The surface that this nanobody covers, on a bacterial four-helix bundle protein, is mostly helical. Small glycine and alanine residues lie among charged and aromatic side chains, and a loop contributes a histidine.

The target sequence is: MTRLDKLRSRYLQDSLPVRLGGLAANLARVASFSKHDGHRDAVSATLQESKWFIEWIAADMGRSDSAELVRLQVRLALWQLQASKKWNDDQWRSEIAVQSEQWSQRLLKMSGLVGTVSE

The starting nanobody is: EVQLVESGGGLVQPGGSLTLSCAASGFTDPFSDDAWYRQAPGKKRELVAGIMYNGFTYYDDSVKGRFTISRDNAKNSVYLQMNSLRAEDTAVYYCARYHYYYGGVPYRVWGQGTLVTVSS

Predicted starting complex, target first:
Amino acid sequence: MTRLDKLRSRYLQDSLPVRLGGLAANLARVASFSKHDGHRDAVSATLQESKWFIEWIAADMGRSDSAELVRLQVRLALWQLQASKKWNDDQWRSEIAVQSEQWSQRLLKMSGLVGTVSE
Amino acid sequence: EVQLVESGGGLVQPGGSLTLSCAASGFTDPFSDDAWYRQAPGKKRELVAGIMYNGFTYYDDSVKGRFTISRDNAKNSVYLQMNSLRAEDTAVYYCARYHYYYGGVPYRVWGQGTLVTVSS
Repeated sequence: MTRLDKLRSRYLQDSLPVRLGGLAANLARVASFSKHDGHRDAVSATLQESKWFIEWIAADMGRSDSAELVRLQVRLALWQLQASKKWNDDQWRSEIAVQSEQWSQRLLKMSGLVGTVSE
Repeated sequence: EVQLVESGGGLVQPGGSLTLSCAASGFTDPFSDDAWYRQAPGKKRELVAGIMYNGFTYYDDSVKGRFTISRDNAKNSVYLQMNSLRAEDTAVYYCARYHYYYGGVPYRVWGQGTLVTVSS
């Protein structure tokens, strides 16, 4: 069994809300790590894992939520492609941080794990 | 609510080794990441090494191959093995834990720090 197969098996053991929460946590990591130029490897690994999580979630989602996840997957793929050329561009990393945080909040709301944003 | 306590700092000669420990107490979040930072006099606090909730590790280029971060989930503890120490590694070392589910906003807790001095 490959390392990827083991990751998939473990991820699928969690309930859908917890799986979405894990994806949301990854987007928060991307936001946080992108604020620092020394965290490129962590961002790259987190983007890749997030793309896998979306593949493993999407079939369990309703139609509207699946469309949101497809939009996110396209965004992650674009960031992954751009990172090799743009990592040292502070403006680009700042845009990644803002957008990734927004996606993290959307995913948490979708998951239902965090019921109160006003807290 | 989470408290982090570093230990293992001290005086060591160039080329020597130290193991730093970070004991965490309080609330545990299965999606939390841990990291070591350091701050030398007159400098800003800089990343040294990190370990994500899923075990992925990452390092500042200046310590790659010399330092190893690890975690023992059963003891709720994080370690930094520092080998081949150099004078420029002298700093106060801090552990930090990031929480991602606390109100939906990333939340970081710092320890008080432990001093590492590399000197002849």

Residues are numbered sequentially along each chain, without an antibody scheme. Nothing here rests on measurement: every structure and every effect on binding is predicted.

At the start, binder D33 in CDR1 forms a salt bridge with target R29. In CDR2, Y53 and N54 hydrogen-bond to target E49, while F56 and Y58 lie over the region around target A42. CDR3 places Y100 against target A25, A28 and R29. Each design is made from, and compared with, the best one so far, called the parent.

The first design carries Y101R, replacing a CDR3 tyrosine that rests against target L113. This mutation is predicted to favor binding. The arginine finds no steady partner, but the pose shifts: framework Y37 gains a hydrogen bond to target H39, and binder F31 leaves target G22. The benefit may come from this reseating of the nanobody. The design becomes the parent.

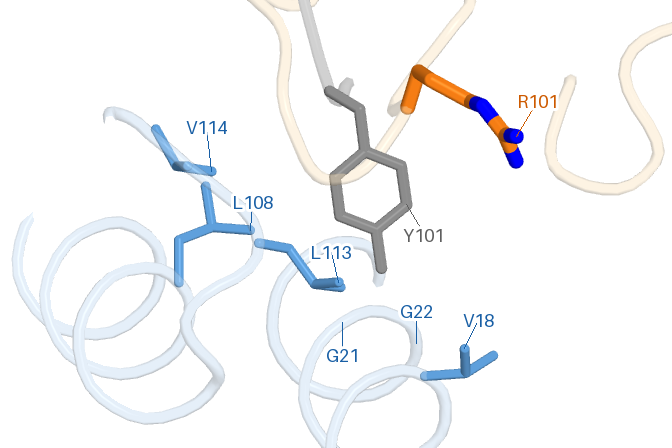
Y101R, with the old side chain in gray, the new one in orange, and target residues including V18, G22 and L113 in blue. Dashes in these pictures mark polar contacts in a single prediction; only those that persist from model to model count as bonds in the text.

Y58M+G104F changes a CDR2 tyrosine that hydrogen-bonds to target H39 and packs against H39 and A42, along with a CDR3 glycine that has no stable contact. Predicted affinity falls far below the parent's, and the binder can no longer be placed with confidence. Losing the ring and its hydroxyl is a plausible cause, though so is the added bulk at binder position 104.

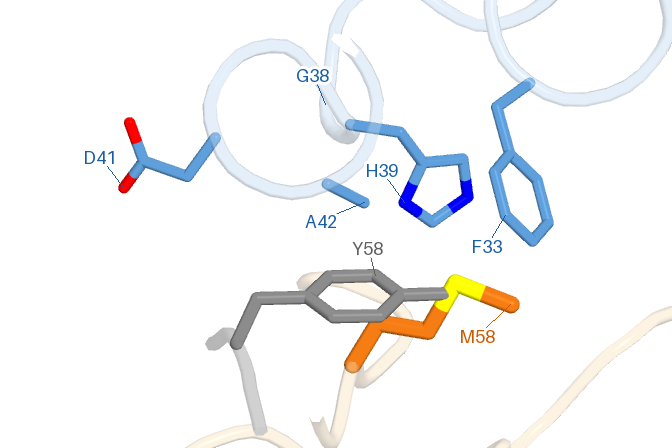
Y58M beside target F33, H39, D41 and A42.

In F56Y+Y102R, the original CDR2 phenylalanine lies against target D41 and A45, and the CDR3 tyrosine against target G21. The pair weakens modelled binding and is set aside. Binder Y56 keeps those contacts and adds target A42, while R102 lies against target V18. The contacts do not explain the decline.

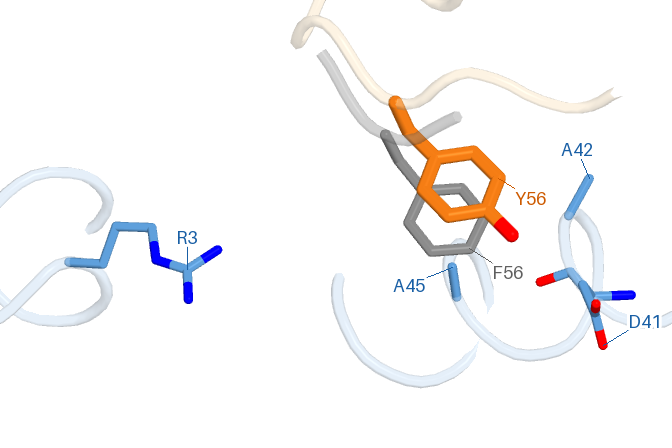
F56Y beside target D41, A42 and A45.

Y58H+G104V returns to the tyrosine over target H39 and A42 and to the glycine with no regular partner. The predicted influence on binding is roughly neutral, so the parent stays. Binder H58 gives up target H39 and packs against F33 and A42. Elsewhere, binder Y98 gains target S32, P106 gains target A28, and F56 loses target D41. These exchanges may cancel out, and a flat ring may serve at position 58 even without the hydrogen bond.

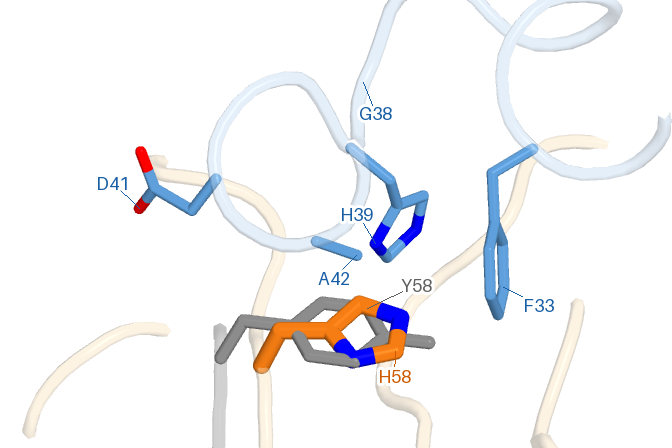
Y58H beside target F33, H39, D41 and A42.

G55W+Y100F alters a CDR2 glycine with no steady contact and the CDR3 tyrosine that covers target A25, A28, R29 and S32. Computed affinity rises greatly over the parent's. Binder F100 covers target A28, R29, S32 and now F33, and binder Y58 adds target D41. Without a hydroxyl to accommodate, the ring may settle more easily beside the target's phenylalanine. Binder W55 makes no lasting contact but could influence the shape of CDR2, so neither mutation can take sole credit. Both are carried forward.

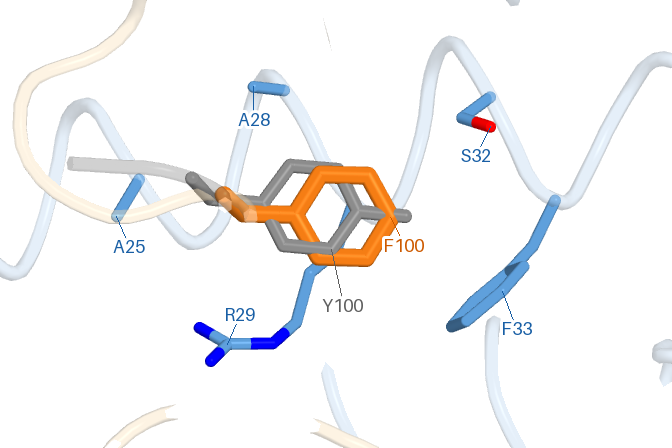
Y100F among target A25, A28, R29, S32 and F33.

F56Y+R101Y adds a hydroxyl to the ring on target D41 and A45, and restores tyrosine where arginine now grazes target V18 and A25. The combination is predicted to weaken binding severely, and no reliable pose emerges. This design alone cannot show which mutation is responsible.

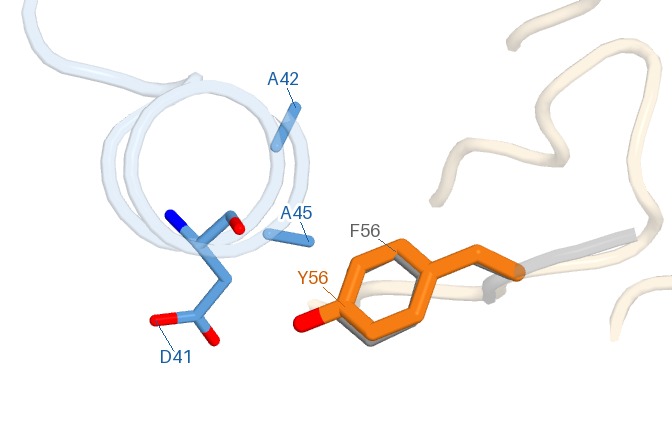
F56Y, laid onto the parent's pose, with target D41, A42 and A45.

M52L+R101Y combines the same reversion with a change to the CDR2 methionine that touches target A42. Together they are expected to favor binding. Binder L52 reaches target F33 as well as A42, while Y101 only brushes target S118. A branched, less flexible leucine may fit this nonpolar patch better, although its effect is not isolated. Arginine at binder position 101 is evidently dispensable in this setting. This design is the new parent.

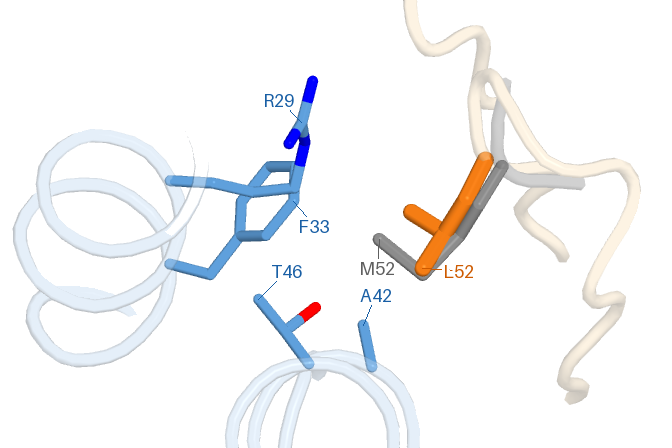
M52L among target R29, F33, A42 and T46.

Y98K+Y102Q replaces two CDR3 tyrosines, the first lying against target F33 and the second against target G21 and L113. Modelled affinity drops sharply relative to the parent. Binder K98 merely skims target S32, and Q102 target G115. The pose moves, breaking the hydrogen bond from binder Y37 to target H39 and parting D33 from target F33 and L47 from target G38. Binder F56 and Y58 pick up target A42 and F33, respectively. One or both of the lost rings probably help hold the nanobody's orientation in a way that flexible polar chains do not here.

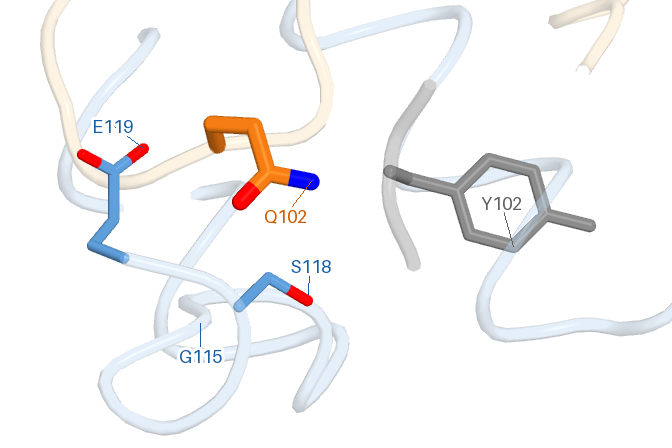
Y102Q, with the parent laid onto the new pose, near target G115, S118 and E119.

F56Y now comes alone, at the phenylalanine on target D41 and A45. It greatly weakens predicted binding and leaves no trustworthy pose. The only addition is a hydroxyl, which may be too bulky or too costly to strip of water at this spot. The result suggests that F56Y also contributes to the losses in both earlier designs that contain it.

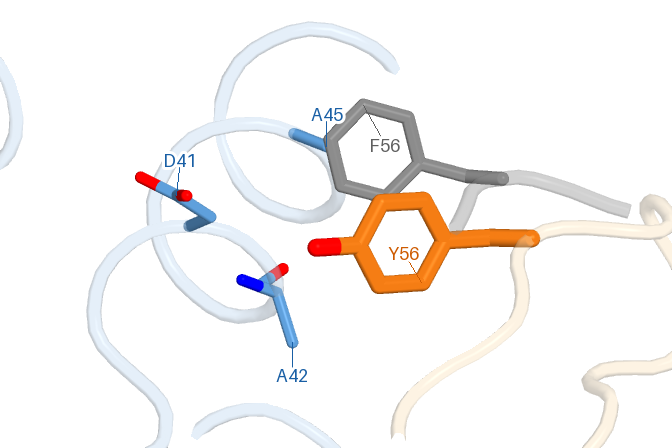
F56Y with target D41, A42 and A45.

F56N+Y101Q exchanges that same ring for a small amide and changes the tyrosine that brushes target S118. These mutations are computed to disfavor binding strongly. Neither new side chain keeps a steady contact. Since binder Y101 has little contact to lose, the missing packing on target D41 and A45 is the likelier cause.

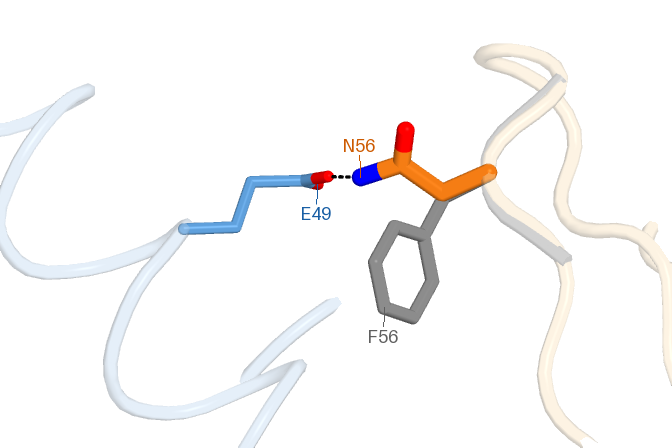
F56N, with the parent laid onto the new pose and target E49 drawn.

N54R replaces the CDR2 asparagine that hydrogen-bonds to target E49. Predicted affinity is much lower than the parent's, and the binder's placement becomes uncertain. Arginine facing glutamate looks attractive on charge alone, but its long side chain may overshoot a partner that asparagine already reaches.

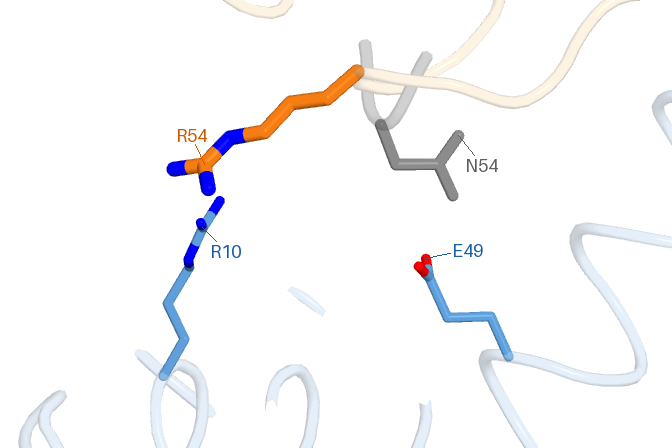
N54R, laid onto the parent's pose, with target R10 and E49.

F56W+F100M enlarges the ring on target D41 and A45 and removes the ring spanning target A28, R29, S32 and F33. The pair weakens modelled binding by a wide margin, with no dependable pose to inspect. Tryptophan may be too large for its site, methionine may lack the flat face that suits the other, or both.

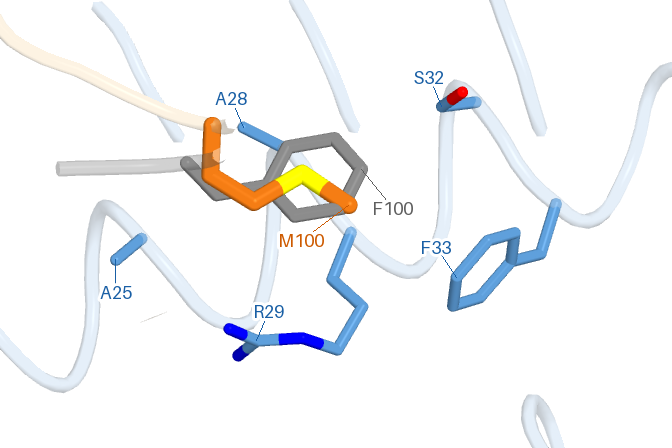
F100M, laid onto the parent's pose, with target A28, R29, S32 and F33.

Y53F takes the hydroxyl from the binder tyrosine that leans on target R29 and hydrogen-bonds to target E49. This mutation is predicted to disfavor binding heavily. The ring still meets target R29, but the hydrogen bond is gone and the pose shifts. A large ring may suit this polar site only when it brings a group that can bond there.

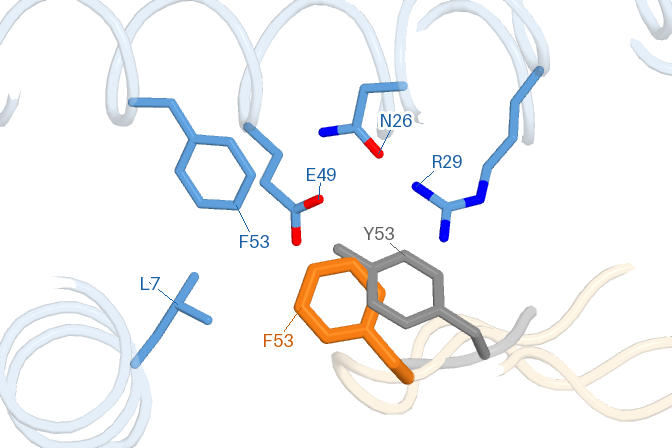
Binder Y53F among target N26, R29, E49 and F53.

Y53F+Y98A removes the same hydroxyl from beside target E49, together with the CDR3 ring on target F33. Computed affinity lies far below the parent's, and no convincing pose is found. Y53F is enough for a large loss by itself, so the share of Y98A remains unknown.

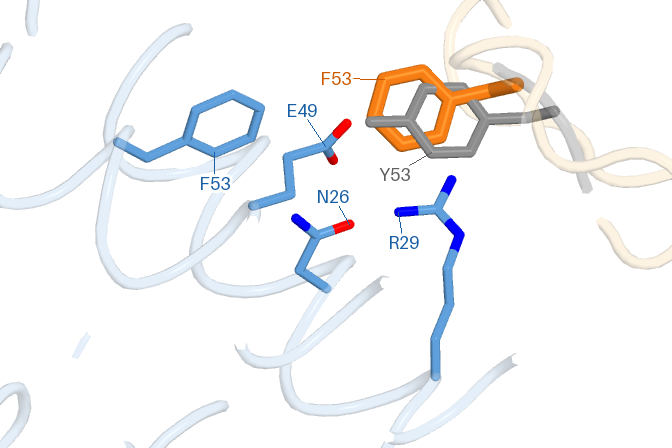
Binder Y53F with target N26, R29, E49 and F53.

Y53A+Y101Q cuts the tyrosine on target R29 and E49 back to a methyl group and replaces the one lightly touching target S118. The pair has little effect on predicted binding, and the parent is retained. Binder A53 just grazes target R29, Q101 skims target G22 and A25, and binder L52 now packs against target R29. The hydrogen bond from position 53 is therefore not indispensable. Perhaps alanine leaves room for its neighbor to compensate where phenylalanine does not, though Y101Q may also contribute.

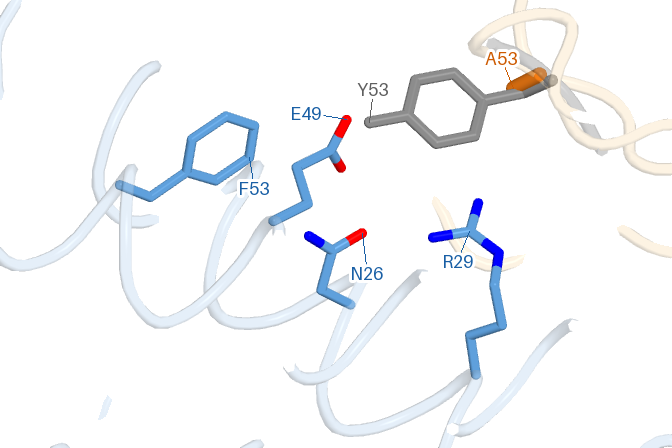
Binder Y53A with target N26, R29, E49 and F53.

Y102R+R108E changes the CDR3 tyrosine on target G21 and L113 and an arginine in marginal contact with target H36. These mutations are predicted to favor binding, and both are kept. Binder R102 retains only target G21, and E108 has no steady partner, so the contacts do not account for the gain. A more suitable distribution of charge along CDR3 is possible, but neither mutation is tested alone.

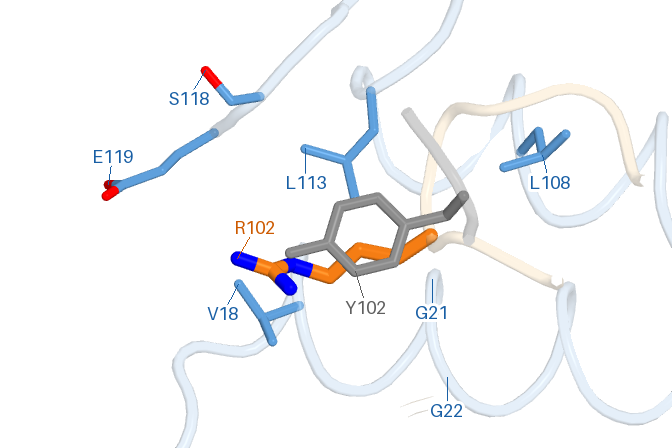
Y102R near target V18, G21, L113 and E119.

This last design is the best overall, with predicted binding far stronger than that of the start. It carries M52L+G55W+Y100F+Y102R+R108E, position 101 having returned to tyrosine, and its interface is modelled with confidence.

Its sequence is: EVQLVESGGGLVQPGGSLTLSCAASGFTDPFSDDAWYRQAPGKKRELVAGILYNWFTYYDDSVKGRFTISRDNAKNSVYLQMNSLRAEDTAVYYCARYHFYRGGVPYEVWGQGTLVTVSS

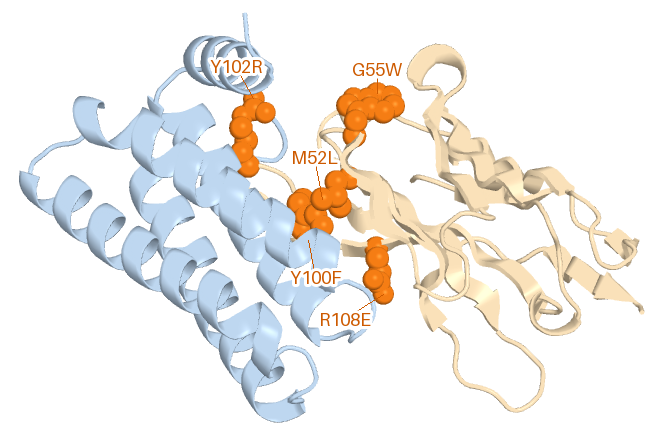
The whole final complex, with the target in pale blue, the binder in pale orange, and side chains that differ from the start as orange spheres.

The predictions favor a binder that lays nonpolar and aromatic side chains over the target's alanines and around its F33. That means phenylalanine at binder position 56 on target D41 and A45, phenylalanine at 100 across the helix from target A25 to F33, leucine at 52 on target A42, and tyrosine at 98 on target F33. Binder position 58 appears to suit a ring, with histidine tolerated alongside G104V. Polar contacts complete the interface: binder D33 pairs with target R29, Y53 and N54 bond to target E49, and Y37 and Y58 bond to target H39. Binder W55, R102 and E108 belong to the favored combination, although, like L52 and F100, they are supported only as members of pairs.

The clearest changes to avoid, according to the predictions, are tyrosine at binder position 56, arginine at 54 and phenylalanine at 53, each very costly alone. Designs with asparagine or tryptophan at 56, methionine at 58 or 100, or lysine or alanine at 98 also fare badly, always in the company of a second mutation. On this surface, tyrosine and phenylalanine should be treated as distinct choices: the models favor the hydroxyl on the ring facing target E49 and disfavor it on the ring over target D41 and A45.